Biochemist: The target is an anti-sigma factor antagonist from Nonomuraea: MPRLRLAHQQLPGVTVIAVIGEMDAANRAQLEAYIAEVQPAPPGRLVFDLSEVPFMDSSGLHVLLTCATNCLKDGGAVHLAAVQRMPARLFELTGVMVHVPVHDTVESAITAALAS

The starting nanobody, numbered sequentially like the target, is: QVQLVESGGGLVQPGGSLRLSCVASGFTFSSSTGGIGGWFRQAPGKEREGLSLIIDGSDGYTSYSDSVKGRFTISRDNAKNTVYLQMNSLKPEDTAVYYCVAVDAISGSYADYWGQGTQVTVSS

A model of the two together, with the target as the first chain:
């Protein structure tokens, strides 16, 4: 069984991507390929459900930030939701929240994504 | 033993430019394990504000806060193990102590290292 599992839901105006497992260099290519396959046509609104991500290294962070930058270039946005303690610590230490919106819940991230 | 040493701060007129440097020892910004470099600032009476970060490689991923986007540029020189912040079109609102940060993601945990800070003063 793969160490990282991915699922998505297409909603009106937003795509939610659920990530299950650790995000690291070993599965970076799998994650990038999945995002490319499921992301909406520009302008794209993406919500990452990180509720099942217990740890993330710099490769995982790099993928999310690259996705956010690309979506912004196309008039869309990326929102991160339901971040666990360890990835939240990484976000705090790097200041990621000034670059990408972070929400306590997937529901609030969806609401914010639809309003943007 | 990790050390970050900032330099390049000082007094500058509005509209001027400064280049901050952050030299690391005991930590490698370009390591394949993914060292993260960044800049924060803190003005008197305000919370510390993240400004920019750089991840992976010599041309690596860069990101900027809205407050500095288009005016500030983060870069890295791998041969010197140094991260830079080029600050253009400086405003009085940019007056703060600027801090270099390095974050190392090590198997299930994080280590963070900070410089002592360098003062930037933009006087009108």
């Amino acid at each position: 069984m793969p160490r990282l599992r991915l699922a998505h839901q297409q909603l009106p105006g937003v795509t939610v991507i659920a990530v299950i497992g650790e995000m690291d260099a070993a599965n970076r290519a799998q994650l990038e390929a999945y995002i490319a396959e499921v992301q909406p046509a520009p302008p794209g609104r993406l919500v990452f459900d990180l509720s099942e991500v217990p740890f993330m290294d710099s490769s995982g962070l790099h993928v999310l930030l690259t996705c956010a930058t690309n979506c912004l270039k196309d008039g869309g946005a990326v929102h991160l939701a339901a971040v666990q303690r360890m990835p939240a610590r990484l976000f705090e230490l790097t200041g990621v929240m000034v670059h990408v919106p972070v929400h306590d819940t997937v529901e609030s991230a969806i609401t914010a994504a639809l309003a943007s | 033993q990790v050390q970050l040493v900032e330099s390049g701060g000082g007094l500058v007129q509005p509209g001027g430019s400064l280049r901050l440097s952050c030299v690391a020892s005991g930590f490698t910004f370009s390591s394949s394990t993914g060292g993260i470099g960044g800049w924060f600032r803190q003005a008197p009476g305000k919370e510390r504000e993240g400004l920019s970060l750089i991840i992976d490689g010599s041309d690596g991923y860069t990101s900027y806060s809205d407050s500095v986007k288009g005016r500030f540029t983060i870069s890295r020189d791998n041969a010197k193990n140094t991260v830079y912040l080029q600050m253009n079109s400086l405003k009085p609102e940019d007056t703060a102590v600027y801090y270099c940060v390095a974050v190392d993601a090590i198997s299930g945990s994080y280590a963070d290292y900070w410089g002592q800070g360098t003062q930037v003063t933009v006087s009108s």

Structural biologist: Every verdict on binding here is computed from predicted structures, with nothing measured.

Biochemist: The first nanobody mutant has leucine in place of Gly34, lysine in place of Ser109 and tryptophan in place of Asp112. On the target, the glycine's backbone hydrogen-bonds to Ser58, the serine grazes Phe55 and Met86, and the aspartate meets Leu93. Would you keep it or drop it?

Structural biologist: Drop it; predicted binding suffers badly. No reliable pose emerges. All three replacements add bulk, so crowding is possible.

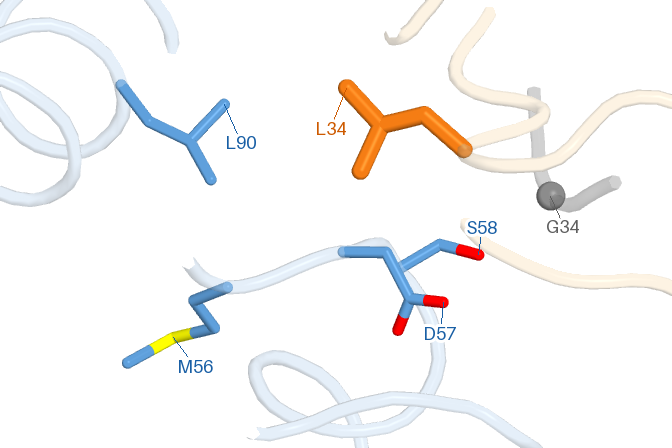
Leucine in place of Gly34 near target Ser58, with the old residue gray, the new one orange and the target's residues blue. Only one of the repeated predictions is pictured each time, with dashes for its possible hydrogen bonds; the description keeps to bonds found in a majority of the models.

Biochemist: Take valine in place of Ile55, which contacts target Leu61 and His62, and arginine in place of Tyr110. The tyrosine nestles among target Phe55, Met86, Arg89 and Leu90 and hydrogen-bonds to Met56's backbone. Is this mutant predicted to bind less well than the baseline, our best design so far?

Structural biologist: Yes, it is predicted to bind far less well, with no dependable placement. Arginine probably suits that largely hydrophobic patch poorly, though valine may contribute.

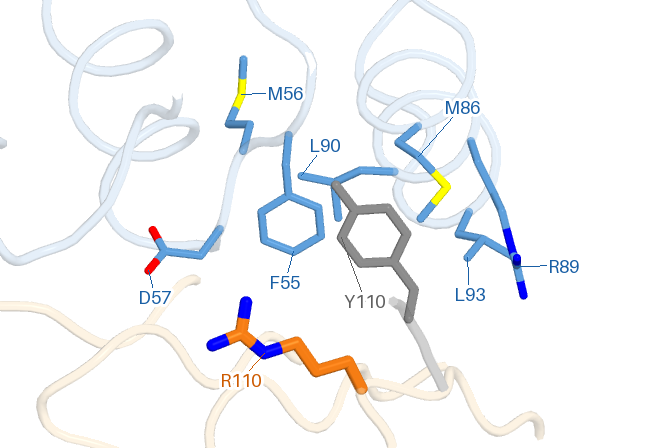
Arginine in place of Tyr110, overlaid on the baseline pose near target Phe55, Met86 and Leu90.

Biochemist: Now try threonine in place of Tyr61, tyrosine in place of Gly108 and methionine in place of Tyr110. Tyr61 lies along target His62, Leu65, Thr66 and Thr69, while Gly108 skims target Phe55 and Met86. Will the modelled nanobody engage more strongly?

Structural biologist: No, much less strongly in the prediction, and its position is uncertain. Losing two well-packed rings is a plausible cause.

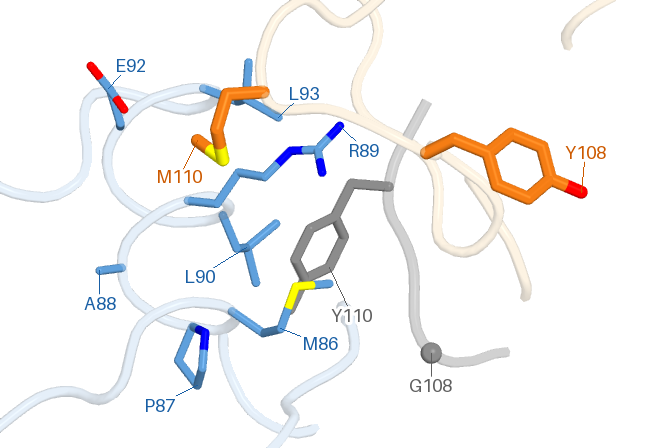
Methionine in place of Tyr110 and tyrosine in place of Gly108, overlaid on the baseline pose near target Met86 and Arg89.

Biochemist: Keep or drop alanine in place of Gly34, beside target Ser58, with arginine in place of Tyr110 at the hydrophobic patch?

Structural biologist: Drop it; computed binding falls sharply, leaving no trustworthy contacts. Positive charge near target Arg89 could be unfavorable, but alanine's effect cannot be separated.

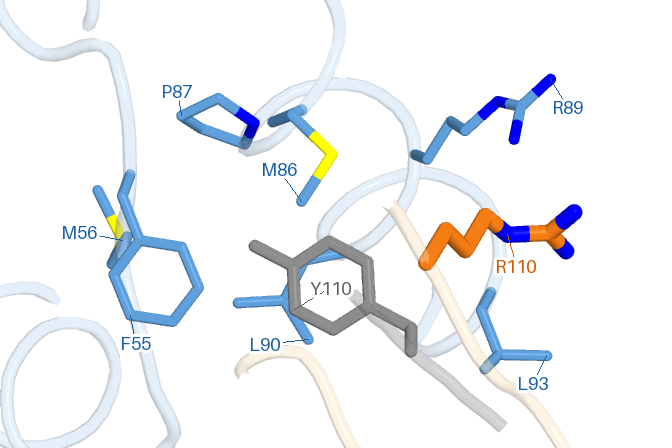
Arginine in place of Tyr110 near target Phe55, Arg89 and Leu90.

Biochemist: Would predicted binding be weaker with glutamine in place of Leu53, which rests against target Thr94 and His99, and tryptophan in place of Tyr110?

Structural biologist: Yes, predicted binding is much weaker, and the model finds no convincing arrangement. Glutamine may weaken nonpolar packing, or tryptophan may overfill the tyrosine's space.

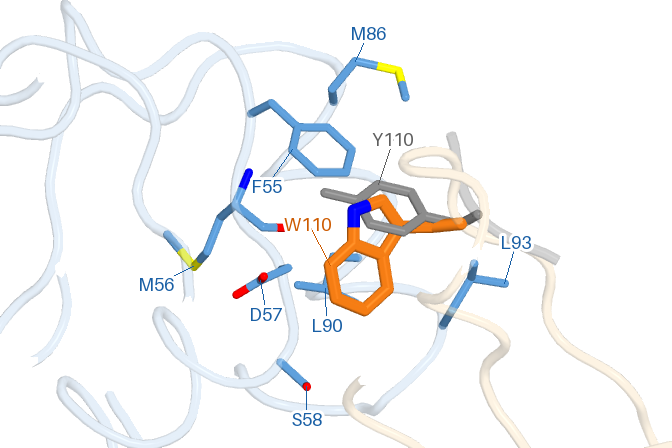
Tryptophan in place of Tyr110, overlaid on the baseline pose near target Phe55, Met56 and Leu90.

Biochemist: Will threonine in place of Leu53 and tyrosine in place of Ile55 strengthen computed engagement? The originals face target Thr94 and Leu61, respectively.

Structural biologist: No, predicted engagement is far weaker. Without a credible pose, I can only suggest that shortening one side chain and enlarging the other spoils their fit against the target's helices.

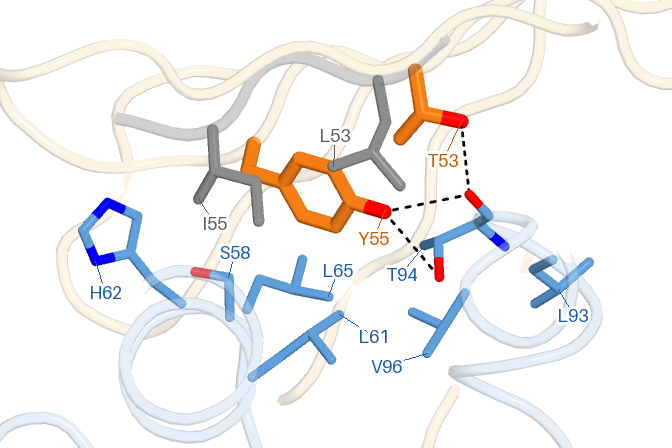
Tyrosine in place of Ile55 and threonine in place of Leu53 near target Leu61, His62 and Thr94.

Biochemist: Consider leucine in place of Gly34, by target Ser58, with isoleucine in place of Gly108 and phenylalanine in place of Tyr110, both by target Phe55. Keep or drop?

Structural biologist: Drop it; modelled binding suffers greatly and the docking is unreliable. Phenylalanine retains the ring but lacks the hydrogen-bonding hydroxyl, and replacing either glycine could strain its loop.

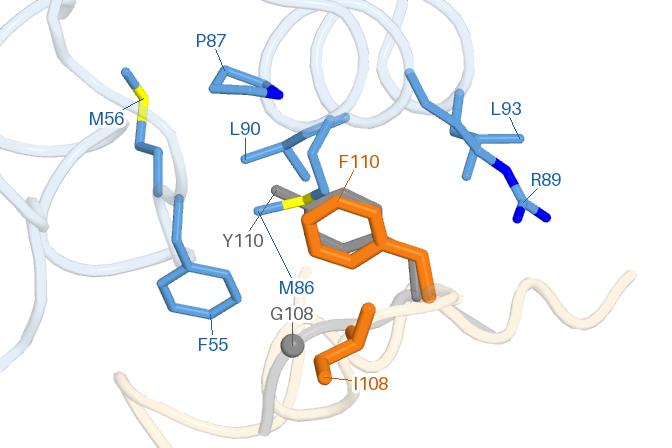
Phenylalanine in place of Tyr110 and isoleucine in place of Gly108 near target Phe55, Met56 and Met86.

Biochemist: Is a mutant with histidine in place of Ile55 and lysine in place of Tyr61 expected to bind less well? Both originals lean on the target helix carrying His62.

Structural biologist: Yes, it is expected to bind far less well, with no clear pose. These polar replacements may cover target Leu61 and Leu65 poorly.

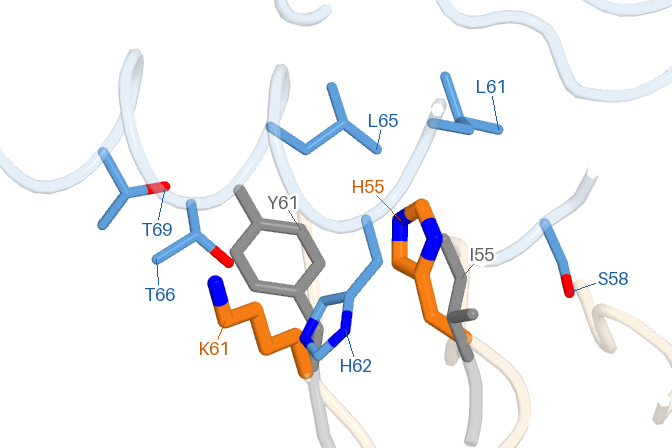
Histidine in place of Ile55 and lysine in place of Tyr61, overlaid on the baseline pose near target Leu61, His62 and Leu65.

Biochemist: Next come tyrosine in place of Ile36, histidine in place of Leu53 and tryptophan in place of Ser109. Ile36 touches target Ser58 and, like Leu53, target Thr94. Is this predicted to engage more strongly?

Structural biologist: No, much less strongly, by prediction. The complex is too uncertain to interpret, although three new rings might simply not fit.

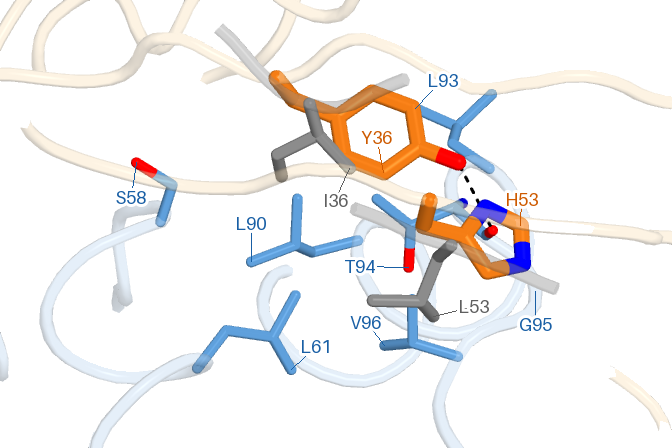
Tyrosine in place of Ile36 and histidine in place of Leu53 near target Ser58 and Thr94.

Biochemist: What about leucine in place of Val101, arginine in place of Tyr110 and valine in place of Asp112? Val101 brushes target Leu93, which Asp112 contacts more fully. Keep or drop?

Structural biologist: Drop it; predicted binding deteriorates severely, without a settled pose. Arginine at 110 is a recurring suspect, though always accompanied by other replacements.

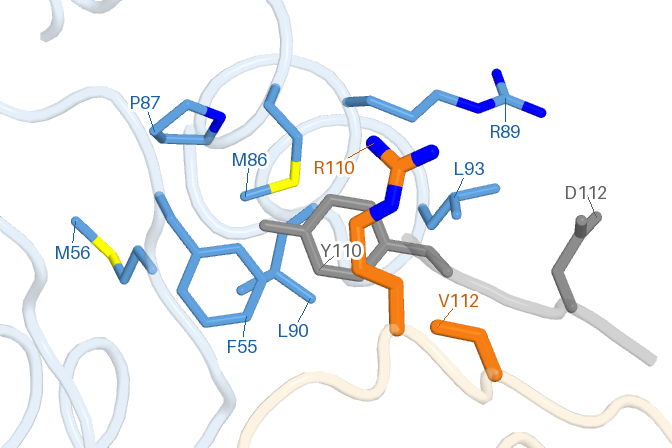
Arginine in place of Tyr110 and valine in place of Asp112 near target Arg89 and Leu93.

Biochemist: Take threonine in place of Ala105, lysine in place of Gly108 and glutamate in place of Ser109. The alanine contacts target Asp57; the others graze target Phe55 and Met86. Would predicted binding be weaker?

Structural biologist: No, better binding is predicted, and this becomes the baseline. Thr105 contacts target Asp57 and hydrogen-bonds to target Ser58's backbone. Lys108 lies against target Phe55 and forms a salt bridge with target Glu22, while Glu109 makes only glancing contact. The added polar pairings plausibly outweigh nanobody Val103 losing target Thr94.

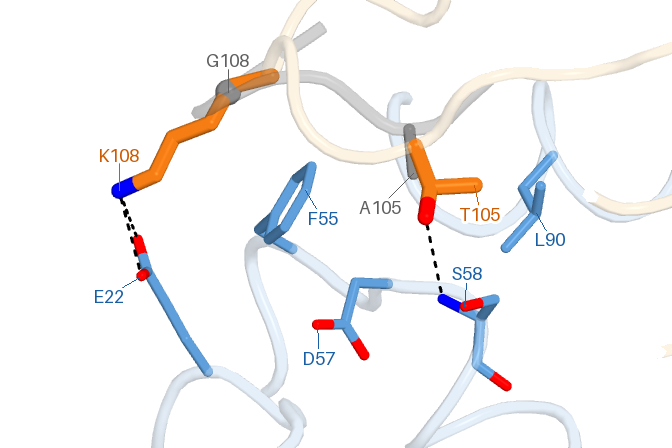
Threonine in place of Ala105 and lysine in place of Gly108 near target Glu22, Phe55, Asp57 and Ser58.

Biochemist: Will lysine in place of Ile36 and valine in place of Ile55 strengthen modelled engagement? Together the isoleucines cover target Ser58, Leu61, His62 and Thr94.

Structural biologist: No, computed engagement is far weaker, and no placement is convincing. Burying lysine's charge could be costly, and valine offers less packing surface.

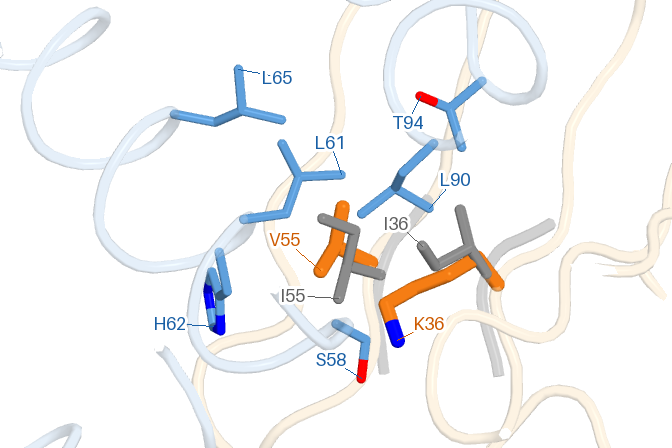
Valine in place of Ile55 and lysine in place of Ile36, overlaid on the baseline pose near target Ser58, Leu61 and Thr94.

Biochemist: Keep or drop leucine in place of Asp59, which has no consistent partner, with asparagine in place of Thr105, which bonds to target Ser58?

Structural biologist: Drop it; predicted binding suffers heavily. Leu59 only brushes target His62, and Asn105 retains target Asp57 but loses Ser58. Hydrogen bonds from nanobody Gly34 to target Ser58 and nanobody Ser63 to target His99 also disappear. Threonine's compact, hydroxyl-bearing shape probably fits better than the amide.

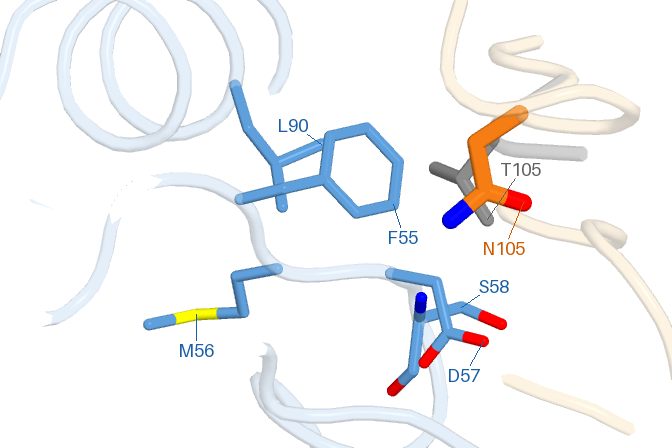
Asparagine in place of Thr105 near target Asp57 and Ser58.

Biochemist: Consider serine in place of Gly34, serine in place of Leu53 and isoleucine in place of Asp112. On the target, the glycine bonds to Ser58, the leucine now meets Leu65, Thr94 and His99, and the aspartate pairs with Arg89. Is this mutant expected to bind less well?

Structural biologist: Yes, its computed binding is far weaker. Ser53 hydrogen-bonds to target Thr94's backbone, but Ser34 loses the glycine's bond, and Ile112 touches target Leu93 with no salt bridge. New contacts elsewhere apparently cannot repay the lost packing and pairing.

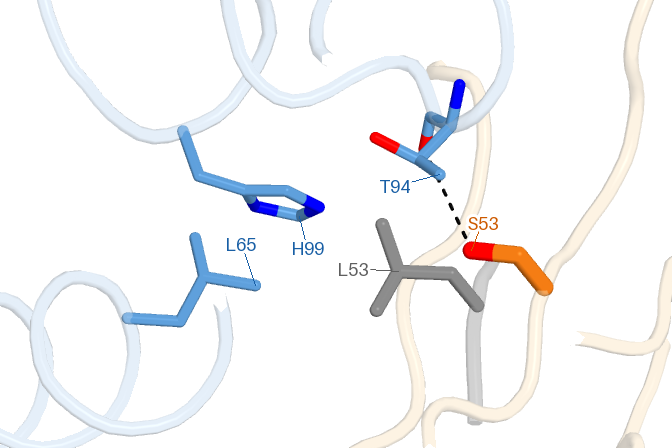
Serine in place of Leu53 near target Leu65, Thr94 and His99.

Biochemist: Will aspartate in place of Leu53 and glutamate in place of Asp56 strengthen computed engagement? In this baseline Asp56 scarcely reaches target His62.

Structural biologist: No, predicted engagement is weaker. Asp53 hydrogen-bonds to the target backbone at Gly95 and Val96, and Glu56 to target Ser59, but nanobody Ser63 loses its bond to target His99. Stripping water from a carboxylate at leucine's site may cost more than the new bonds return.

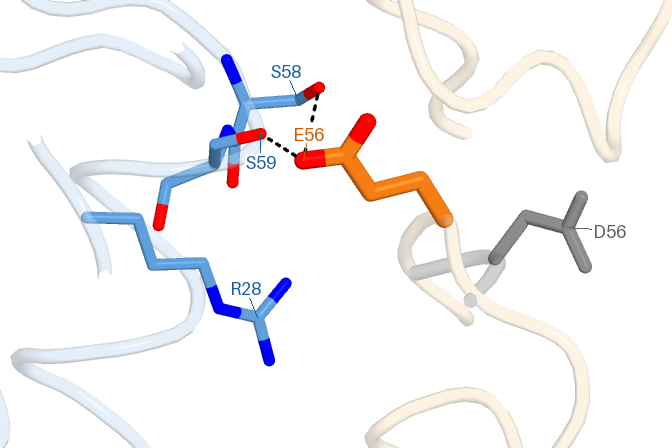
Glutamate in place of Asp56 near target Arg28, Ser58 and Ser59.

Biochemist: Now take isoleucine in place of both Gly60 and Tyr61. The glycine grazes target His62; the tyrosine covers target His62, Leu65 and Thr66 and hydrogen-bonds to Thr69. Keep or drop?

Structural biologist: Keep it; predicted binding improves, making this the baseline. Ile61 rests on target His62 and Thr66, while Ile60 has no stable partner. Nanobody Asp59 gains hydrogen bonding to target His62, although nanobody Gly34 loses its bond. Perhaps the loop settles more favorably, with aliphatic packing sufficient at 61.

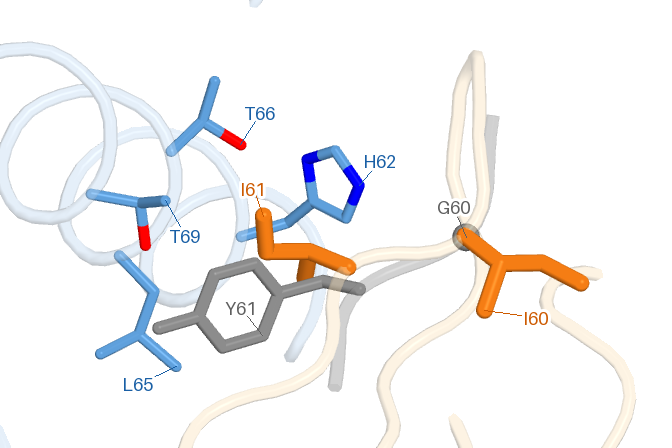
Isoleucine in place of both Tyr61 and Gly60 near target His62, Leu65 and Thr66.

Biochemist: Would predicted binding be weaker with threonine in place of Gly57 and glycine in place of the nanobody's Ser58? Both originals skim target His62, the serine also brushing target Arg28 and Glu32.

Structural biologist: No, better binding is expected, so both join the baseline. Thr57 hydrogen-bonds to target Arg28 and leans on His62. Nanobody Asp59 gains a salt bridge to Arg28, retaining only its backbone bond to His62, and nanobody Gly34's bond returns. Gly58 makes no lasting contact, but its flexibility may help position its neighbors.

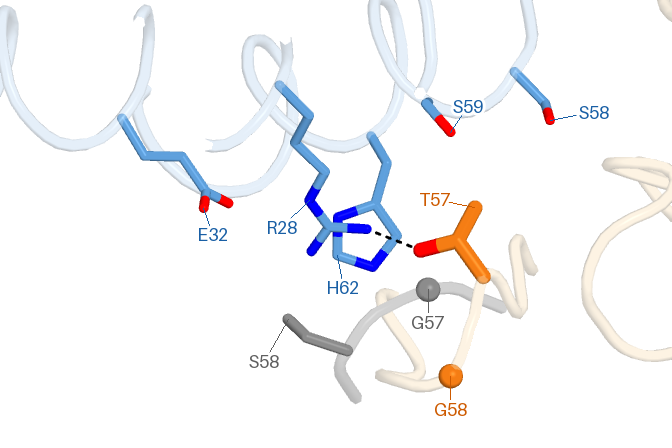
Threonine in place of Gly57 and glycine in place of nanobody Ser58 near target Arg28 and His62.

Biochemist: Will arginine in place of Leu53, against target Thr94 and His99, and tryptophan in place of Thr57, against target Arg28 and His62, strengthen predicted engagement?

Structural biologist: No, modelled engagement is far weaker, with no reliable geometry. Both replacements are bulky, and they probably disrupt close packing or the bond to Arg28.

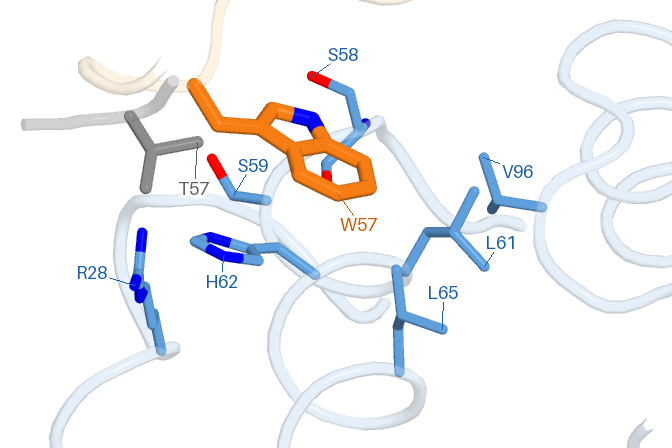
Tryptophan in place of Thr57 near target Arg28, Leu61 and His62.

Biochemist: Keep or drop glycine in place of Asp59, which pairs with target Arg28, and serine in place of Ile106, which has no regular target contact?

Structural biologist: Either way; predicted binding hardly shifts, so the baseline stays. Gly59 preserves the backbone bond to target His62. Nanobody Thr57 adds a backbone bond to target Arg28 and contact with target Ser58, possibly offsetting the lost salt bridge.

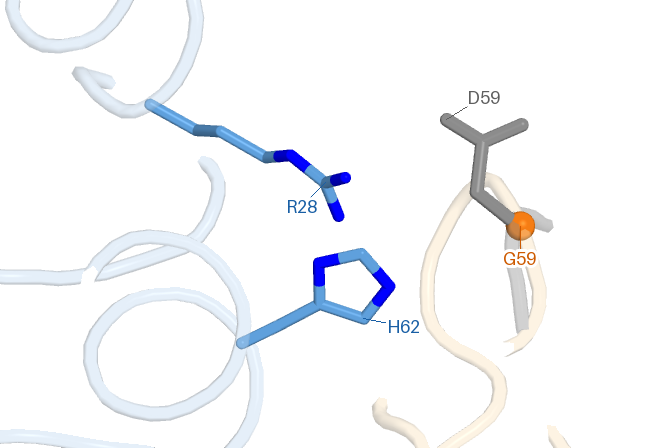
Glycine in place of Asp59 near target Arg28 and His62.

Biochemist: Which design comes out best overall?

Structural biologist: The one carrying Thr57, Gly58, Ile60, Ile61, Thr105, Lys108 and Glu109. Its interface is confidently modelled, and its predicted binding is far better than the starting nanobody's. Its sequence is: QVQLVESGGGLVQPGGSLRLSCVASGFTFSSSTGGIGGWFRQAPGKEREGLSLIIDTGDIITSYSDSVKGRFTISRDNAKNTVYLQMNSLKPEDTAVYYCVAVDTISKEYADYWGQGTQVTVSS

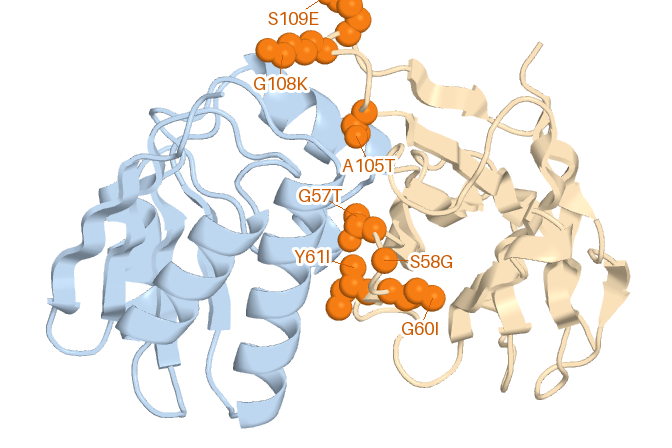
The whole final complex, with the target pale blue, the nanobody pale orange and side chains that differ from the start as orange spheres.

Biochemist: What does this target want from a binder?

Structural biologist: The predictions favor a snug hydrophobic center with polar partners around it. Aliphatic side chains suit nanobody positions 36, 53, 55 and 61, which cover the target's helices around Leu61, His62, Leu65 and Thr94. Tyrosine suits 110, filling the target's Phe55, Met86 and Leu90 patch while bonding to Met56's backbone. Nanobody Gly34 and Ser63 supply hydrogen bonds to target Ser58 and His99.

Around that center, they favor threonine at 57 for target Arg28, threonine at 105 for target Ser58, and lysine at 108 for target Glu22. Each improvement includes a position that previously made only light contact, while the salt bridge from nanobody Asp59 appears dispensable.

They disfavor mutants that replace nanobody Gly34 or Tyr110, or put charged, polar or bulky side chains at 36, 53 or 55, even when new hydrogen bonds appear. Since every mutant combines replacements, these preferences for individual positions remain inferences.